# A nanobody against a Halorussus output domain

An aspartate, the last of three in a row, sits in a loop just ahead of a helix in the halobacterial output domain-containing protein from Halorussus. It offers a charged hydrogen-bond acceptor beside a surface of threonines, prolines and valine, where a 119-residue nanobody (VHH) is placed. All structures and binding outcomes here come from computational models, not from measurement.

Target sequence: MRVSRTALGDDDRISTRIVTAVADAEGIPPTEVTPPLYRVVDPDALNQLFETKWAASEDGPHVSFTYCGYEVTVKGAGDIVVRAADDSDQERVV

Starting nanobody: QVQLVESGGGLVQPGGSLRLSCAASGFTFSDYFMYWVRQAPGKGPEWLSHMNPSGGTAKYTDSVKGRFTISRDNAKNTLYLQMNSLKPDDTAVYYCVAHNITYPDEEYWGQGTQVTVSS

Numbering is sequential along each chain and follows no antibody scheme. At the start, the nanobody's CDR2 meets that aspartate, Asp12, while CDR1 lies against the target's Arg13, Pro30 and Thr31. CDR3 extends across the target from Thr16 and Val19 to Tyr38, Pro43 and Asp44. Each design alters the best nanobody so far, called the working design, and is compared with it.

## CDR3 and CDR1 on the helical surface

Relative to the starting nanobody, I101V with P104T in CDR3 is predicted to favor complex formation. Val101 keeps the contacts of isoleucine with the target's Val19 and Thr31 but not with Thr16 and Pro30, and Thr104 only grazes Pro36 and Tyr38, where proline rested. The binder's Tyr103 and Asp105 lose contacts with Tyr38, but its Thr102 gains a backbone-to-backbone hydrogen bond to that residue and touches Leu37, while its Tyr35 hydrogen-bonds to Thr31. The loop may settle better, though neither change can be credited alone. Both enter the working design.

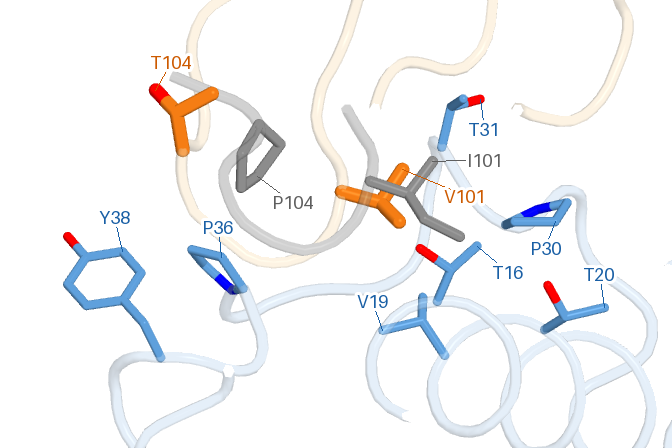
I101V and P104T near the target's Val19, Thr31, Pro36 and Tyr38, with old side chains gray, new ones orange and target residues blue. Here and below, any dashes link polar atoms that lie close in one sampled model; the text counts only contacts that most of the models share.

Applied to this binder, D31E with F33Y in CDR1 is predicted to be neutral for binding. Glu31 lacks the salt bridge that aspartate makes with the target's Arg13. Tyr33 stays against the target's Pro30 and exchanges contact with Thr16 for a hydrogen bond to Thr20. The effects may cancel, or both may be small. Neither change is kept.

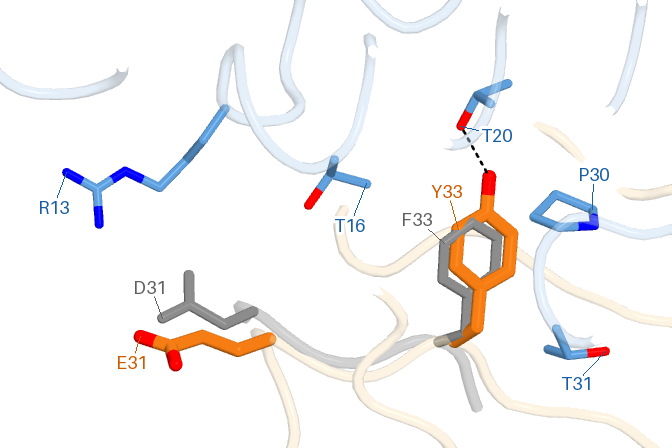
F33Y and D31E with the target's Arg13, Thr16, Thr20 and Pro30.

## The acidic loop and the Tyr38 region

For modelled binding, P53A in CDR2 is very harmful. Pro53 lies against the target's Asp12 and Thr16, whereas the alanine variant cannot be placed reliably on the target. Proline supplies both a nonpolar ring and a constrained backbone, and losing either could unsettle CDR2. Pro53 stays.

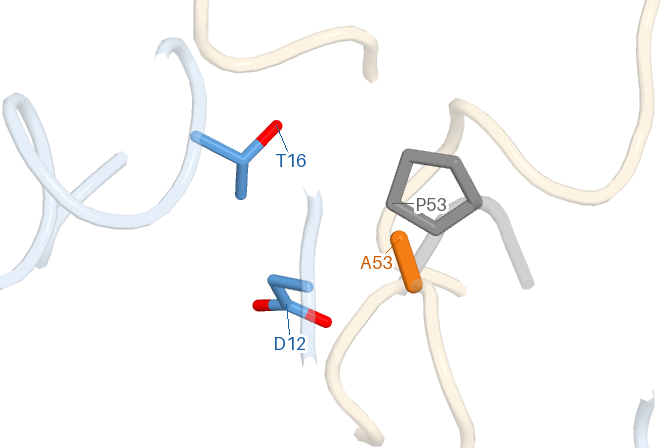
P53A beside the target's Asp12 and Thr16.

Compared with the working design, D105L in CDR3 is expected to disfavor complex formation. Both side chains touch the target's Pro36, but only aspartate forms a salt bridge with Arg39. Leucine apparently gives up a polar interaction without finding new nonpolar partners, and it is discarded.

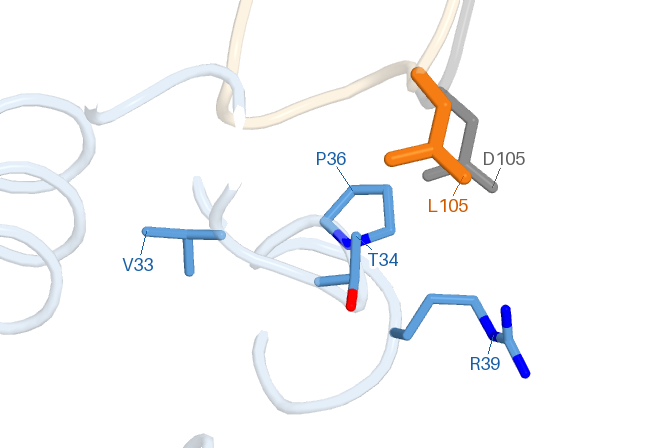
D105L near the target's Thr34, Pro36 and Arg39.

The combination of N52R in CDR2 and D105N in CDR3 is predicted to be strongly detrimental to binding. In the working design, Asn52 hydrogen-bonds to the target's Asp12 and Asp105 pairs with its Arg39. The variant has no dependable binding geometry. Arginine may be too long for its place despite the complementary charge, and asparagine cannot form a salt bridge, but the two effects are not separable. Both changes are dropped.

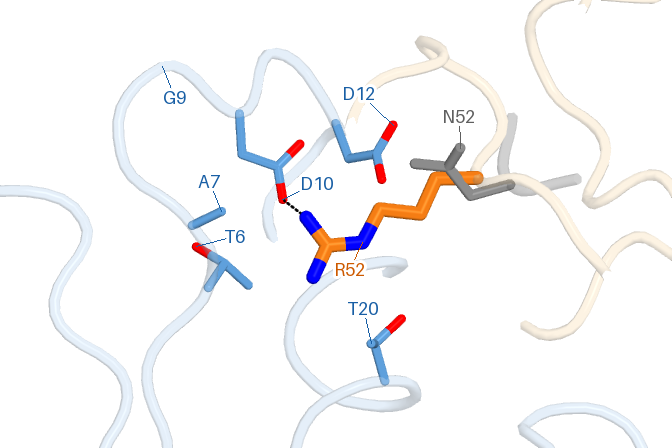
N52R among the target's Gly9, Asp10, Asp12 and Thr20.

Together, T57F in CDR2 and Y103V in CDR3 do severe harm to computed binding. Thr57 has no persistent target contact, while Tyr103 rests against the target's Pro43 and hydrogen-bonds to the side chain and backbone of Asp44. The variant's position on the target is uncertain. Valine is probably too short to cover this patch, although the bulk of Phe57 could also be responsible. The working design is unchanged.

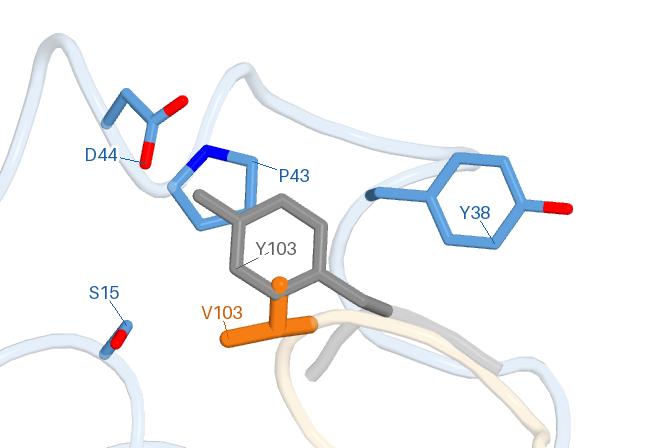
Y103V laid onto the earlier design's pose, near the target's Tyr38, Pro43 and Asp44.

Against the working design, G56S in CDR2 with Y103M in CDR3 is predicted to favor complex formation. Ser56 brushes the target's Gly9 and Asp11, where glycine has no lasting contact. Met103 gives up the hydrogen bonds to the target's Asp44 and lies against Tyr38 and Pro43. Those bonds therefore seem dispensable when a long, flexible nonpolar side chain covers the patch. The gain belongs to the pair, and both are carried forward.

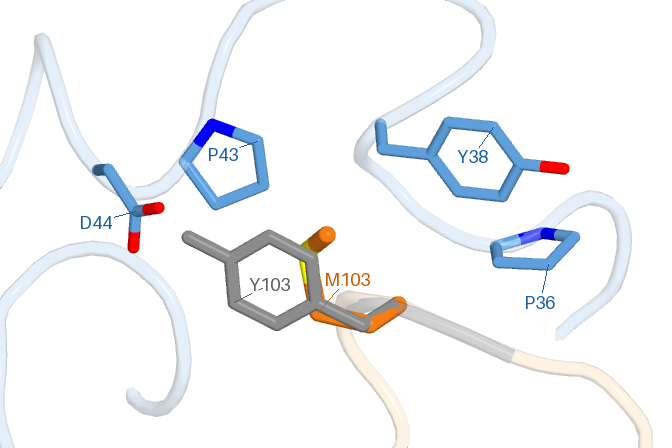
Y103M with the target's Pro36, Tyr38, Pro43 and Asp44.

In this binder, V101L in CDR3 is expected to be highly detrimental to binding. Val101 sits against the target's Val19 and Thr31, and with leucine the model finds no convincing complex. Isoleucine, which is the same size as leucine, fits here in the starting nanobody, so shape is the likelier cause. Valine and isoleucine branch next to the backbone, whereas leucine carries its bulk farther out. Val101 is retained.

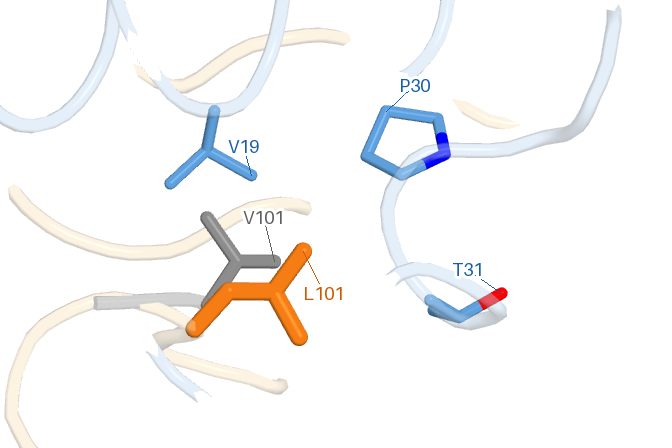
V101L beside the target's Val19, Pro30 and Thr31.

For predicted binding, N52S in CDR2 is beneficial. Serine preserves the hydrogen bond to the target's Asp12 with a shorter side chain, and the binder's Ser56 now touches Asp10 and hydrogen-bonds to the backbone of Asp11. The binder's Tyr35 also gains a bond to the backbone of Thr31, while its Asp31 loses the Arg13 salt bridge and its Pro53 leaves Asp12. The smaller donor may let CDR2 fit the acidic loop more closely. Ser52 joins the working design.

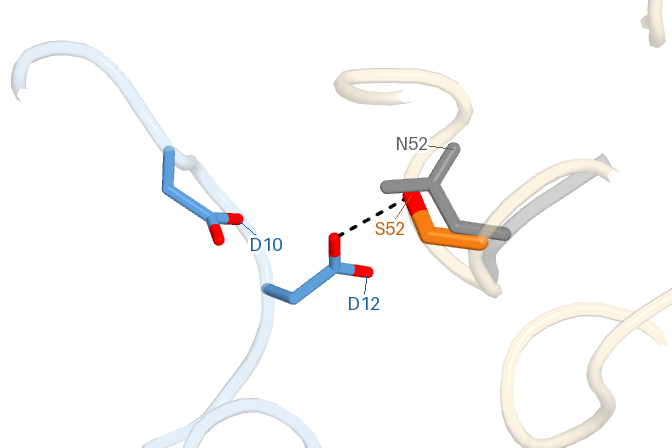
N52S with the target's Asp10 and Asp12.

Relative to the working design, the CDR2 changes P53Y, S54Y and T57R strongly disfavor the modelled complex. Before the changes, Pro53 touches the target's Thr16, Ser54 hydrogen-bonds to Asp12 through both backbone and side chain, and Thr57 skims Asp10 and Asp12. Afterward, no reliable arrangement emerges. Such large side chains probably crowd a closely fitted turn, and removing proline may suffice, as P53A suggests. None is kept.

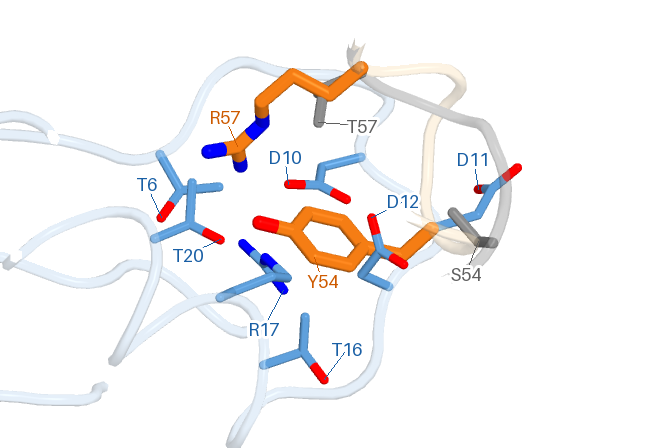
S54Y and T57R laid onto the earlier design's pose, near the target's Asp10, Asp11, Asp12 and Thr16.

## Contacts around Thr31, Thr16 and Ser15

Applied alone, E107Q in CDR3 is predicted to be neutral for binding. Glutamate and glutamine both hydrogen-bond to the target's Thr31, so this contact does not appear to need a charge. The working design keeps Glu107.

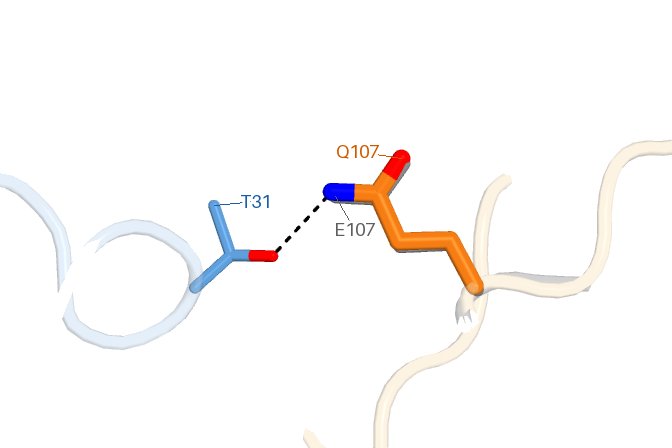
E107Q beside the target's Thr31.

For computed binding, F33M in CDR1 with S52Q and S54G in CDR2 is very harmful. Met33 retains the target's Pro30 but loses Thr16. Gln52 still touches the target's Asp12 but hydrogen-bonds to Thr16 and Thr20 instead, and Gly54 holds Asp12 only through its backbone. The binder's Ser56 also loses Asp10 and Asp11. New contacts, including a hydrogen bond from the binder's Thr57 to Asp12, do not compensate. Losing both serine hydroxyls is a plausible cause, though no single change is isolated. All are discarded.

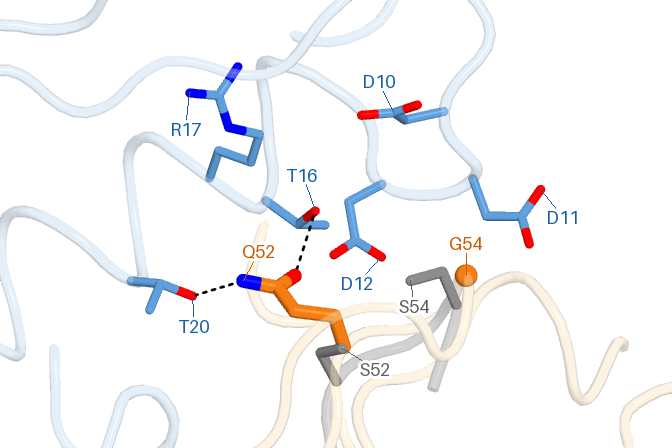
S52Q and S54G with the target's Asp11, Asp12, Thr16 and Thr20.

Compared with the working design, T102V with E107Q in CDR3 is expected to disfavor complex formation. Val102 keeps the backbone hydrogen bonds to the target's Leu37 and Tyr38 and still touches Ser15 and Pro43, but it no longer nestles against Leu37. Gln107 keeps the bond to the target's Thr31, and the binder's His50 gains contact with Pro29. Since E107Q alone is neutral, valine is the likelier source of the loss. The pair is not adopted.

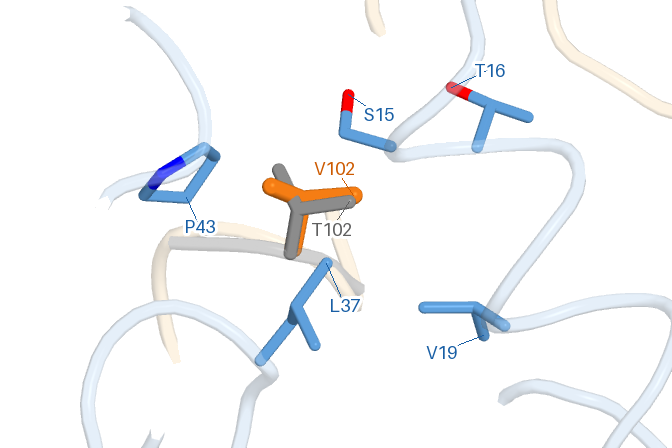
T102V among the target's Ser15, Val19, Leu37 and Pro43.

The CDR3 combination T102V, E106R and E107Q is predicted to be beneficial for binding. Val102 and Gln107 make the same contacts as in the preceding design, and the binder's Met103 loses the target's Pro43. E106R is the only sequence difference between the two designs, so it accounts for the reversal, yet neither glutamate nor arginine at 106 holds a stable target contact. The contacts do not explain the gain. A more positive binder may suit this acidic target at long range, or the loop's shape may shift. All three changes are carried forward.

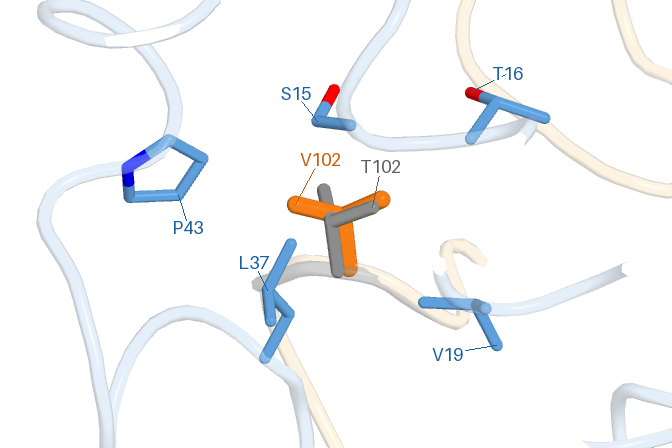
T102V with the target's Ser15, Thr16, Leu37 and Pro43.

For modelled binding, Y35L in CDR1 is beneficial. Leucine stays against the target's Thr31 but cannot make tyrosine's hydrogen bond to its backbone. The binder's His99 takes up a bond to that backbone in place of its earlier Thr31 bond, and its Phe33 and Val101 gain contact with the threonine. The binder's Gln107 loses its bond to Thr31, and its Asp105 leaves Pro36. A smaller side chain seems to let the neighbors close around Thr31. Leu35 enters the working design.

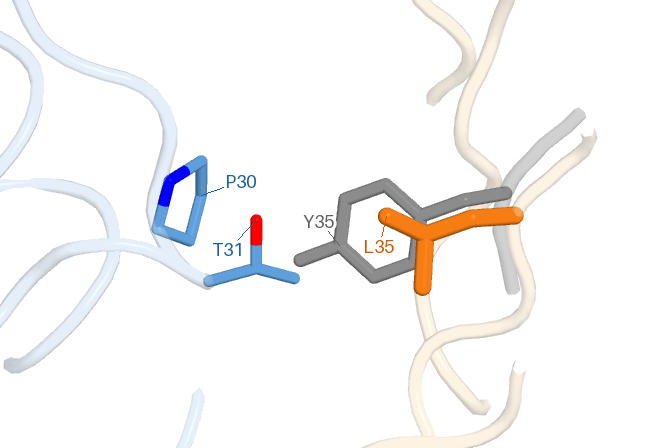
Y35L next to the target's Pro30 and Thr31.

Relative to the working design, F33V in CDR1 is predicted to disfavor complex formation. The phenylalanine ring spans the target's Thr16, Pro30 and Thr31, whereas valine only just reaches Pro30, and the binder's His99 loses its bond to the Thr31 backbone. New contacts elsewhere, including a salt bridge from the binder's Lys59 to the target's Asp24, do not offset this. The position appears to need a broad side chain, and Phe33 stays.

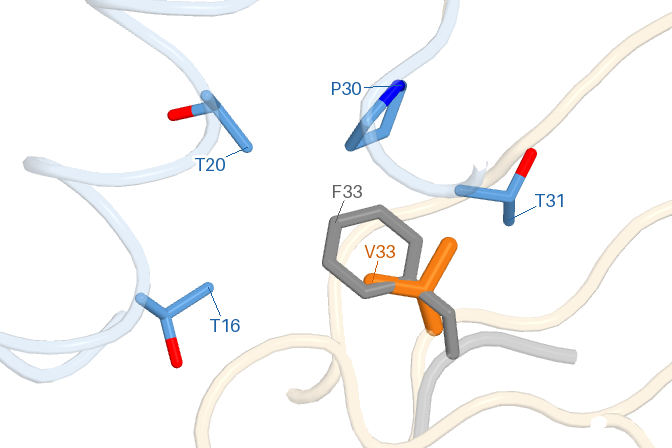
F33V with the target's Thr16, Pro30 and Thr31.

## The edges at Tyr38 and Asp11

In this binder, M103Y, which restores the original CDR3 residue, is expected to be neutral for binding. Tyrosine keeps methionine's contact with the target's Tyr38 and adds Pro43 and a hydrogen bond to Asp44. The extra contacts bring no clear gain, perhaps because an exposed hydrogen bond largely replaces one to water. Met103 remains.

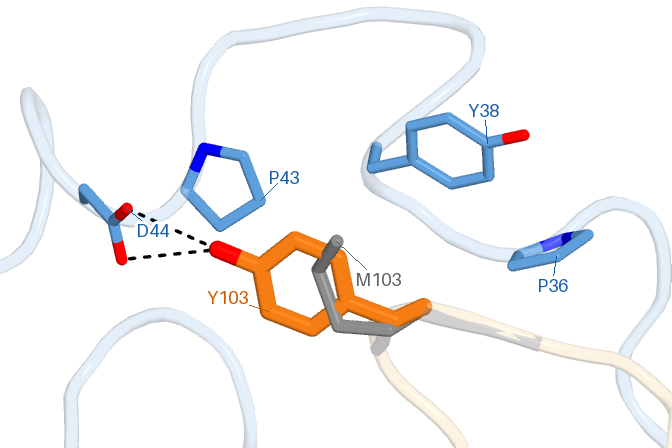
M103Y near the target's Tyr38, Pro43 and Asp44.

For predicted binding, S56G, a return to the original CDR2 residue, is inconsequential. Glycine loses serine's contact with the target's Asp10 and its bond to the Asp11 backbone, and only grazes Asp12. The binder's Ser54 also loses its bond to the Asp12 backbone. These interactions seem to contribute little in this context. Ser56 is retained.

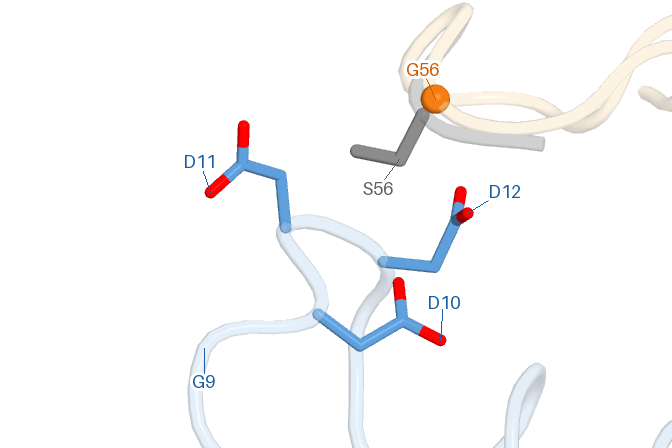
S56G beside the target's Asp10, Asp11 and Asp12.

## The resulting interface

The best design overall is the one produced by Y35L. It carries Y35L, N52S, G56S, I101V, T102V, Y103M, P104T, E106R and E107Q. It is predicted to bind far better than the starting nanobody, and its interface is modelled with confidence.

Final nanobody: QVQLVESGGGLVQPGGSLRLSCAASGFTFSDYFMLWVRQAPGKGPEWLSHMSPSGSTAKYTDSVKGRFTISRDNAKNTLYLQMNSLKPDDTAVYYCVAHNVVMTDRQYWGQGTQVTVSS

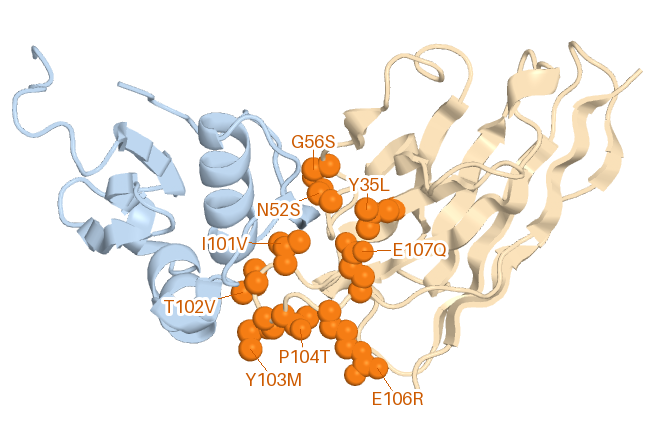
The whole final complex, with the target pale blue, the binder pale orange and side chains that differ from the start as orange spheres.

At the target's Asp12, the predictions favor small hydrogen-bond donors, Ser52 and Ser54, with Pro53 between them resting on Thr16. Around the target's Val19, Pro30 and Thr31, they favor closely fitted binder side chains: an aromatic ring at 33, leucine over tyrosine at 35 and a β-branched residue at 101, with His99 bonding to the Thr31 backbone.

Farther along CDR3, residue 102 pairs its backbone with the target's Leu37 and Tyr38, and valine there scores as a predicted gain only alongside Arg106. Methionine or tyrosine at 103 covers the target's Tyr38. Aspartate, which finally bonds to the target's Thr34, is preferred to leucine at 105. Arginine is favored over glutamate at 106 despite having no steady contact, while positions 56 and 107 tolerate the alternatives tried.

The predictions argue against replacing Pro53, shrinking Phe33 to valine or putting leucine at 101. Long or bulky side chains in CDR2 also look unfavorable, although that evidence comes only from combined changes.